The target is a heavy-metal-associated domain-containing protein from a Clostridiaceae bacterium.

Target sequence: MKNTIINIGGLATSEDASRIASILGTLDGVMNVNIDLNGRAASVDYEPSVTSLQVIKHKIEEMGYKTL

Starting antibody Fv, with heavy (HC) and light (LC) chains each numbered sequentially: VH: QVQLVQSGGEVKKPGASVKVSCKASGYSFKLRYISWVRQAPGQGLEWMGWINAYNGKTNYEQKFQGRVTMTTDTSTGTAYMELRSLTSDDTAVYYCARILFVKIDGIPVPNLHVWGQGTTVTVSS VL: DIQLTQSPDSLAVSLGERATINCKSSQSLLGSYNKLNGLAWYQQKPGQPPKLLIYWASNLHSGVPDRFSGSGSGTDFTLTISSLQAEDVAVYYCQQYNDWPWTFGGGTKVDIK

Predicted complex (target, then binder):
């Protein structure tokens, strides 16, 4: 289990936060998602044998946000 | 698609036990939380408890404490709920549901976003 | 335990009309830091499991039609169906996840008039 923090460009509203959290929380290998709306970032706990940071970032970008 | 598939309906006598299974597909089961909820005929939903499939920790509603055991088998992606010392008051449809555990600004938003189809347990003499 | 009281117990609404369901909590569900309410709404059709509609009182779950909306804060919450469709005939439940144990409202049955 790893934790990572992903800065998210375009994360502005509680609706953005809820959309991102819901989609990431359903990804296989993602255990926990914590969105820091004011910090415009996501803290993600994931299992590296099932998924990767690259997969998680790609999913956020597919939703129309930028990852930093 | 994520799915939860439950075992078939059962008829039990008072004093017996029932063990309901809930098999997850479409995701890594051991990295999720499973809740159990029941619904007696013509009644509303009653929360029974949950299990953390990652570490096996459980949280039972006080009414069921001592009568219920929730377990998981991570190799098959299956959760189990066993209810003992059945009475006619335990006649209900039993649901498993996956808890989506996310936080926004540090506050958890648990929701029951995927539900099993339900298992009917009838307790009669 | 936090008790949730739904009203009405049932209602009949003509197709295309607005349906309004209320849920009252015995304690405030408003988080003091983030100002979010720990309340969800579910739809249940006969012989089917419940389906999540809304969480945090007003956040629409993925795939739910936008004719559904949730509002309210603290102790008083509302689920609104802006234009009732035939497929919306169901029992609707509110649920709080603000305090342990989690509890459900008694349900509101929605029928077509």
């Amino acid at each position: 289990m790893k934790n990572t923090i992903i800065n998210i460009g375009g994360l502005a509203t509680s609706e953005d936060a809820s959309r991102i959290a819901s989609i990431l929380g359903t990804l296989d290998g993602v255990m926990n998602v914590n969105i820091d709306l004011n910090g415009r970032a996501a803290s993600v706990d994931y299992e590296p044998s099932v998924t990767s940071l690259q997969v998680i970032k790609h999913k956020i970008e597919e939703m129309g946000y930028k990852t930093l | 698609q994520v799915q939860l598939v439950q075992s078939g309906g059962e008829v039990k006598k008072p004093g017996a036990s029932v063990k309901v299974s809930c098999k997850a597909s479409g995701y890594s089961f051991k990295l999720r939380y499973i809740s159990w909820v029941r619904q007696a005929p013509g009644q509303g939903l009653e929360w029974m408890g949950w299990i953390n499939a990652y570490n096996g920790k459980t949280n039972y509603e006080q009414k069921f404490q001592g009568r219920v055991t929730m377990t998981t088998d991570t190799s098959t992606g299956t959760a189990y709920m066993e209810l003992r010392s059945l009475t006619s008051d335990d006649t209900a449809v039993y649901y498993c549901a996956r808890i989506l555990f996310v936080k926004i600004d540090g506050i958890p938003v648990p929701n029951l976003h995927v539900w099993g189809q339900g298992t009917t347990v009838t307790v009669s003499s | 335990d936090i008790q949730l009281t739904q009203s009405p117990d049932s209602l009949a609404v003509s197709l295309g009309e607005r349906a309004t369901i209320n849920c009252k909590s015995s304690q405030s569900l408003l988080g003091s830091y983030n100002k979010l309410n720990g309340l969800a709404w579910y739809q249940q059709k006969p012989g089917q499991p419940p389906k999540l509609l809304i969480y945090w009182a007003s956040n629409l779950h993925s795939g739910v039609p936008d004719r559904f909306s949730g509002s309210g804060s603290g102790t008083d919450f509302t689920l609104t169906i802006s234009s009732l469709q035939a497929e919306d005939v169901a029992v609707y439940y509110c649920q709080q996840y603000n305090d342990w144990p989690w509890t459900f409202g008694g349900g509101t049955k929605v029928d077509i008039k």

Nothing here was tested at the bench: the structures and all effects on binding are computed predictions.

Q: In round 1, what does HC Y27K/D105W do to the starting design?

A: The variant is predicted to bind much more weakly, and no reliable complex emerges. Y27, in CDR-H1, only grazes target D28. D105, in CDR-H3, pairs its backbone with target I35 and hydrogen-bonds to the backbone of target L37. Tryptophan may be too bulky there, though either change could be responsible. The starting design remains the baseline.

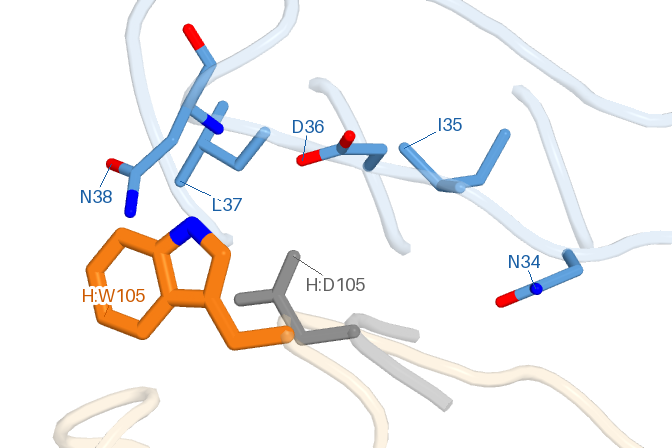
HC D105W beside target I35, D36 and L37, with the old side chain gray, the new one orange and target residues blue. Each close-up shows one of several predicted models, with close polar atoms joined by dashes; the description keeps to bonds found in a majority of the models.

Q: How does HC R32V/L100H fare in round 2?

A: Predicted binding is far weaker, with no dependable placement. In the baseline, CDR-H1 R32 hydrogen-bonds to the backbone of target G25, L27 and V30, where a helix gives way to a loop. Valine has no side-chain donor to do that. Histidine, meanwhile, puts a polar ring where CDR-H3 L100 rests against target G25 and T26. Both changes are dropped.

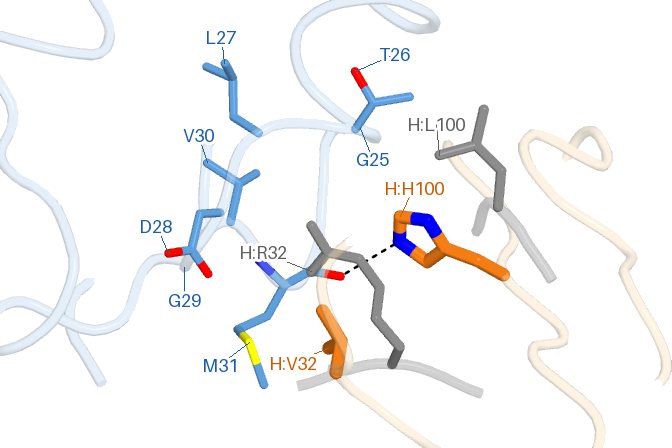
HC R32V/L100H near target residues G25 to M31.

Q: Round 3 tries HC K103V/D105N. What happens?

A: This pair is predicted to bind much more weakly, and its position on the target is uncertain. CDR-H3 K103 makes backbone hydrogen bonds with target V33 and I35, like an added β-strand, and lies against target N34. Valine may be too short to cover that neighbour. D105N removes a negative charge near target D36, but any benefit is hidden in this pairing.

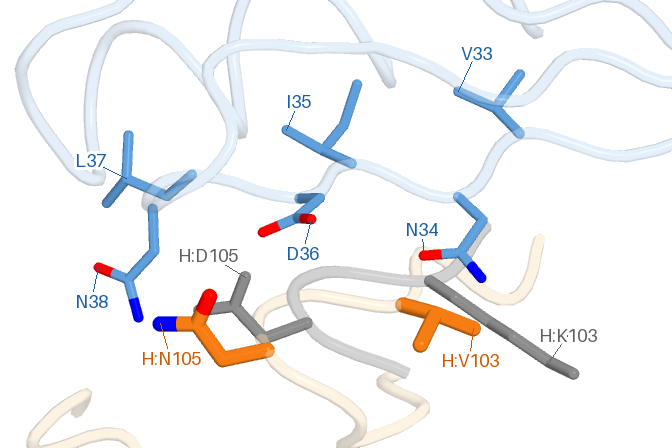
HC K103V/D105N along target residues V33 to N38.

Q: What comes of HC Y54P/I104P in round 4?

A: Much weaker binding is predicted, without a convincing complex. CDR-H2 Y54 ordinarily covers target M1 and M31, while CDR-H3 I104 meets A17 and S18 on the target helix. The prolines give up both large side chains and constrain the backbone, which could distort either loop. The baseline stands.

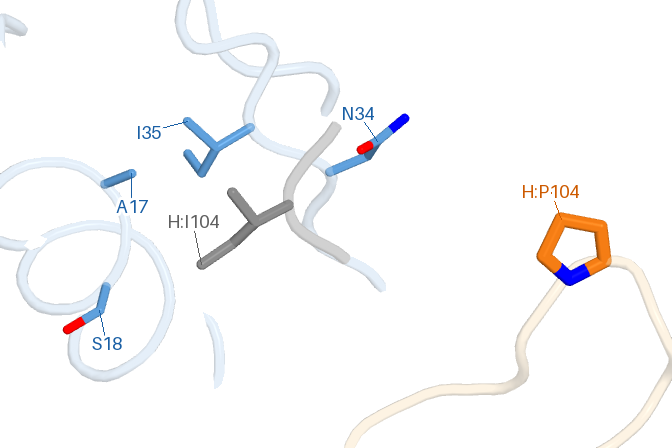
HC I104P near target A17 and S18, with the variant laid onto the earlier design's pose.

Q: And round 5, HC K103N with LC H61D?

A: The design is predicted to bind more weakly and settles into no clear orientation. LC H61, in CDR-L2, has no consistent contact to lose. Suspicion therefore leans toward HC 103, where asparagine, like valine, lacks lysine's long reach across target N34, although the change is not tested alone.

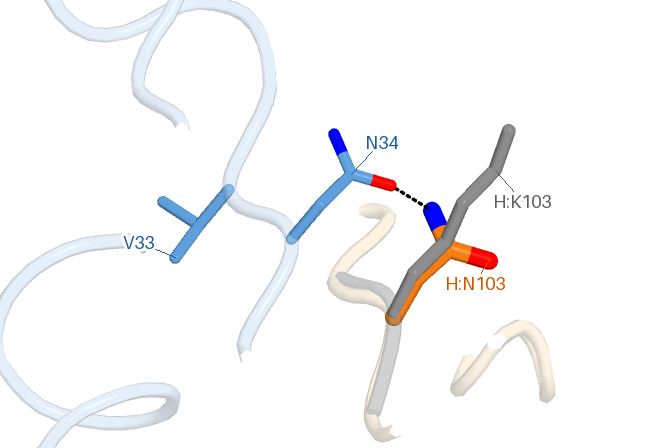
HC K103N beside target V33 and N34.

Q: Where does HC N52D/D105P lead in round 6?

A: It leads to far weaker predicted binding and an unresolved interface. CDR-H2 N52 only brushes target M31, and aspartate adds a charge beside that greasy residue. Proline at 105 has no backbone NH and could upset the pairing with target I35. Neither change is kept.

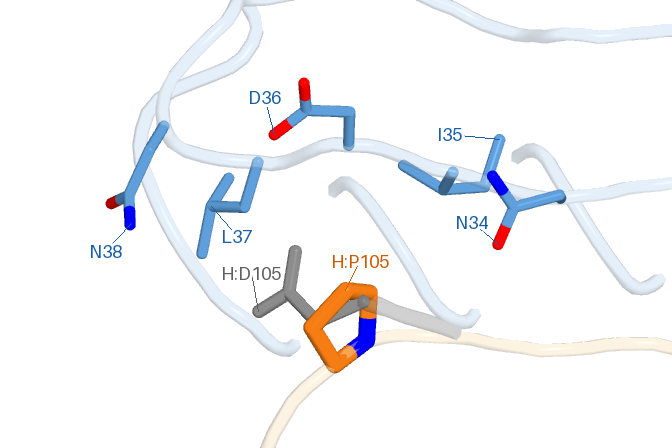
HC D105P next to target I35, D36 and L37.

Q: What is the effect of HC Y27F/L100A in round 7?

A: The model predicts weaker binding and cannot place the antibody with confidence. Y27F merely removes a hydroxyl at the fringe, near target D28. L100A removes most of the side chain that covers target G25 and T26, making it the likelier cause.

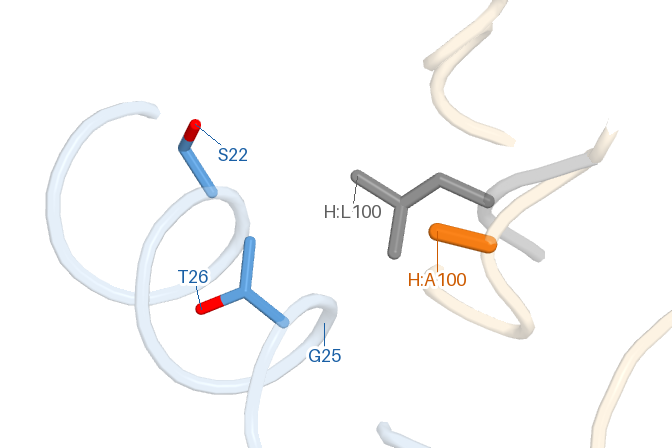
HC L100A facing target S22, G25 and T26.

Q: Round 8 brings HC Y27H/G106P. How does it compare?

A: It is predicted to bind much more weakly than the baseline, with no trustworthy arrangement of the partners. Y27H alters a marginal contact with target D28. CDR-H3 G106, however, hydrogen-bonds through its backbone to target N34, and a rigid proline may be unable to adopt the shape this requires.

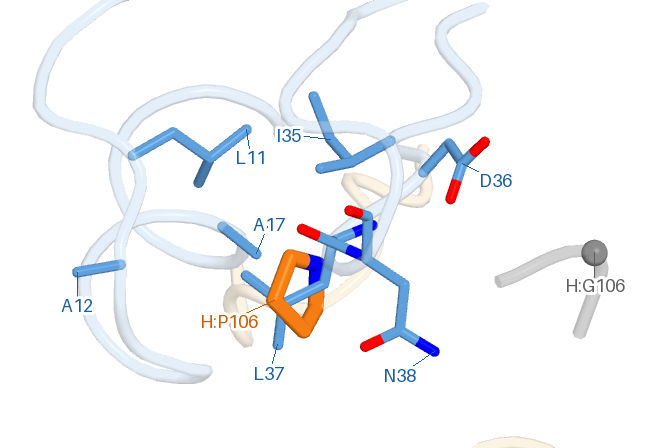
HC G106P near target I35, D36 and L37, with the variant superposed on the earlier design's pose.

Q: What about HC F101Y/G106F in round 9?

A: Predicted binding is far weaker, and the binding mode is left undefined. CDR-H3 F101 skims target M31, N32 and V33, and tyrosine adds only a hydroxyl. Going from glycine to phenylalanine is more drastic and may crowd the loop near target N34. The starting design is still the baseline.

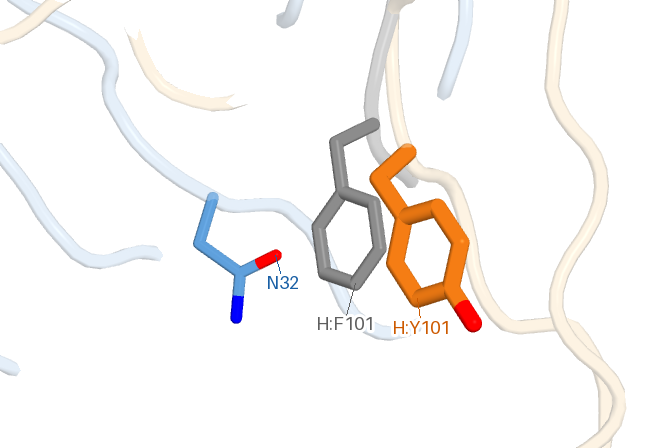
HC F101Y beside target N32.

Q: In round 10, what follows from HC F101Q/K103Y?

A: The antibody is predicted to bind more tightly. Where F101 made only glancing contact, Q101 lies against target N32 and forms a backbone hydrogen bond with target V33. Y103 retains the backbone bonds to target V33 and I35, and its ring spans target N32 as well as N34. The pair seems to extend the strand pairing and cover its polar face better, though the credit cannot be divided. This becomes the baseline.

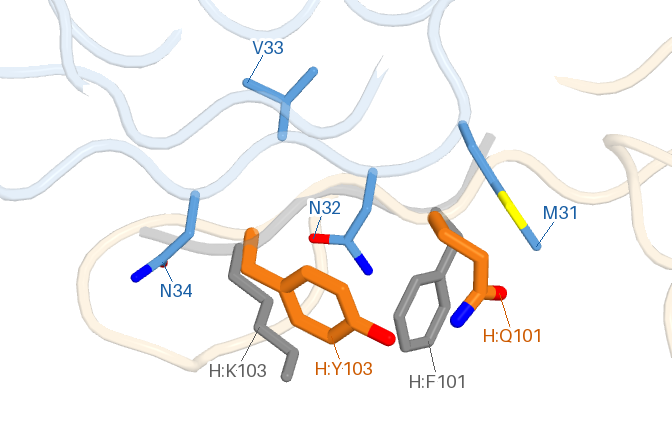
HC F101Q/K103Y along target M31, N32, V33 and N34.

Q: What does round 11, HC S28T/I104V, do to that baseline?

A: Tighter binding is predicted. CDR-H1 T28 keeps serine's backbone and side-chain hydrogen bonds to target D28, and V104 touches target A17 and S18 as isoleucine did. The gains appear nearby: HC V109 now rests against target S18, and LC W56 hydrogen-bonds to it. The smaller valine may let these neighbours close in on the helix. Both changes carry forward.

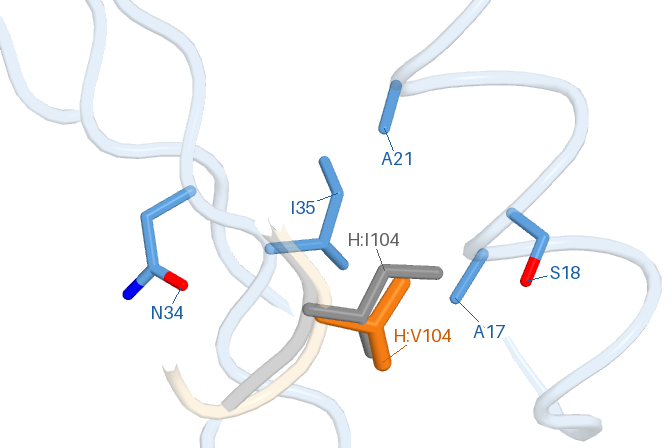
HC I104V near target A17, S18 and A21.

Q: How does HC L100S turn out in round 12?

A: This single change is predicted to make binding much weaker. Serine gains a hydrogen bond to the backbone of target G25 but forfeits leucine's packing against target G25 and T26. HC V104 and V109 also lose their contact with target S18. Leucine apparently helps seat CDR-H3 on the helix, consistent with the histidine and alanine variants, so it stays.

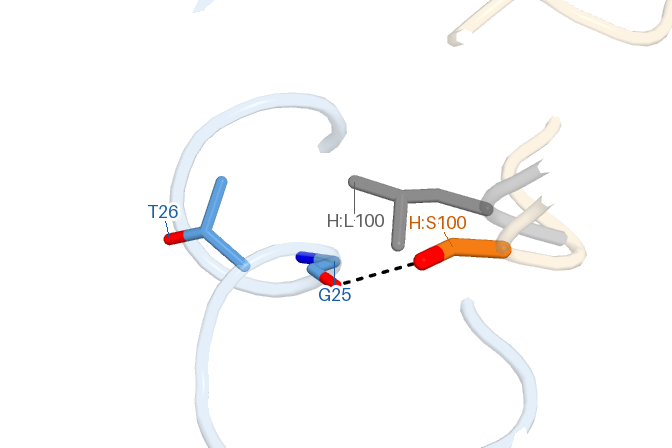
HC L100S opposite target G25 and T26.

Q: Round 13 makes the change HC R32K. With what result?

A: The lysine version is predicted to bind more tightly and becomes the baseline. It hydrogen-bonds to the backbone of target G25, L27 and V30, just as arginine did. A positive group suits the exposed carbonyls at a helix's end, but both residues supply one, so the contacts do not explain the gain.

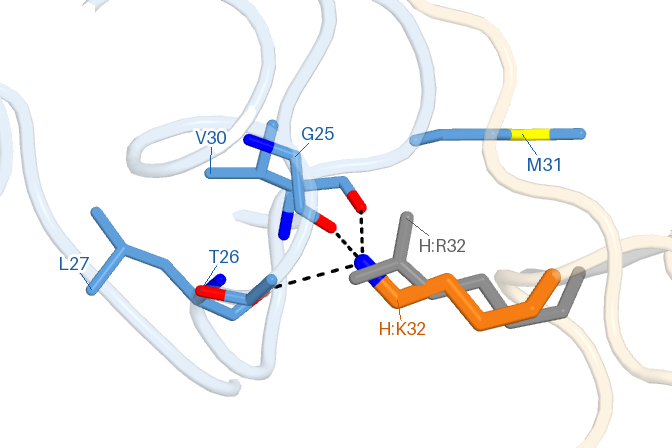
HC R32K near target G25, L27 and V30.

Q: What happens with HC D105N/G106N in round 14?

A: Predicted binding is essentially unchanged. N105 keeps the bonds to target I35 and L37 without placing a like charge near target D36. N106 preserves the backbone bond to target N34 and adds one from its side chain. Elsewhere, LC W56 gains contact with target S14 but loses its hydrogen bond to target S18, perhaps offsetting those benefits. The baseline is retained. That D105N is tolerated here hints that K103V was the problem in round 3.

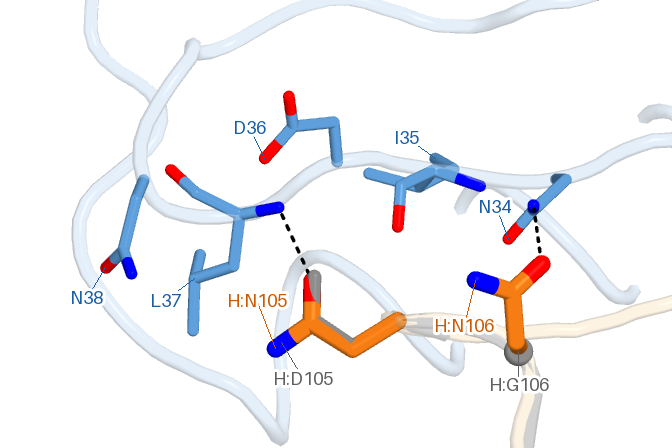
HC D105N/G106N alongside target residues N34 to N38.

Q: In round 15, how does HC T28R with LC N59R fare?

A: The variant is predicted to bind far more weakly, and the antibody shifts on the target. HC T28 had hydrogen-bonded to target D28, and CDR-L2 N59 had rested against target E15. Arginines might seem natural partners for those acids, yet neither holds a lasting contact. HC L31 also leaves target G29 and E47, and HC L100 leaves target T26. The long side chains may not fit at such close range. Neither is kept.

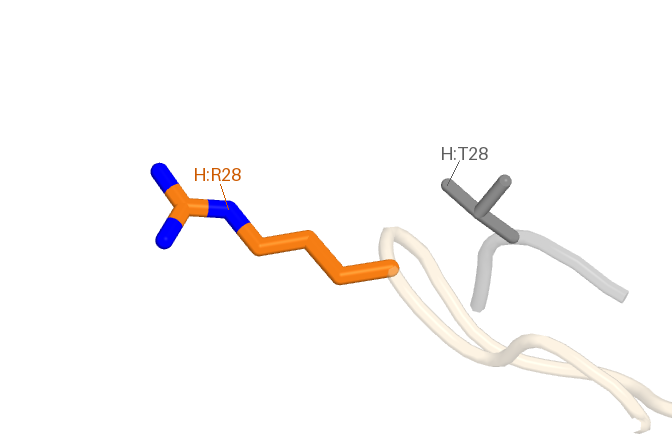
HC T28R, with the old binder laid onto the new pose and no target residue close enough to be drawn.

The best design overall is the one from round 13, carrying HC S28T/R32K/F101Q/K103Y/I104V. It has a confidently modelled interface and is predicted to bind much more tightly than the starting antibody.

Final sequence: VH: QVQLVQSGGEVKKPGASVKVSCKASGYTFKLKYISWVRQAPGQGLEWMGWINAYNGKTNYEQKFQGRVTMTTDTSTGTAYMELRSLTSDDTAVYYCARILQVYVDGIPVPNLHVWGQGTTVTVSS VL: DIQLTQSPDSLAVSLGERATINCKSSQSLLGSYNKLNGLAWYQQKPGQPPKLLIYWASNLHSGVPDRFSGSGSGTDFTLTISSLQAEDVAVYYCQQYNDWPWTFGGGTKVDIK

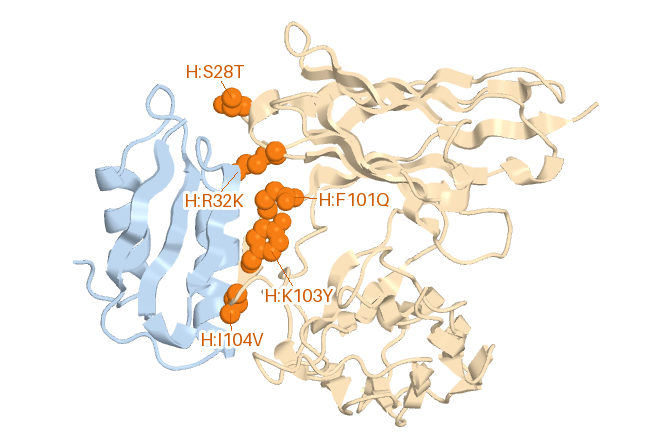
The whole final complex, with the target pale blue, the binder pale orange and side chains that differ from the start as orange spheres.

Q: What does this target want from a binder?

A: The predictions favor a CDR-H3 that pairs its backbone with the target strand at V33 and I35, with HC Q101 and Y103 together covering target N32 and N34. Against the target helix they favor aliphatic side chains: HC L100 on G25 and T26, and valines at HC 102, 104 and 109 around A17, S18 and A21. LC W56 adds a hydrogen bond to target S18.

At the helix's end, the target backbone suits a positive donor at HC 32, with lysine preferred over arginine. A small hydroxyl-bearing residue at HC 28 serves target D28, while HC L31 covers target G29 and E47, and HC Y54 covers target M1 and M31.

The clearest thing to avoid is shrinking HC L100 or making it polar. Evidence from paired changes also argues against prolines in the contacting loops, short side chains at HC 103, bulky rings at HC 105 or 106, and arginines introduced simply because a target acid is nearby.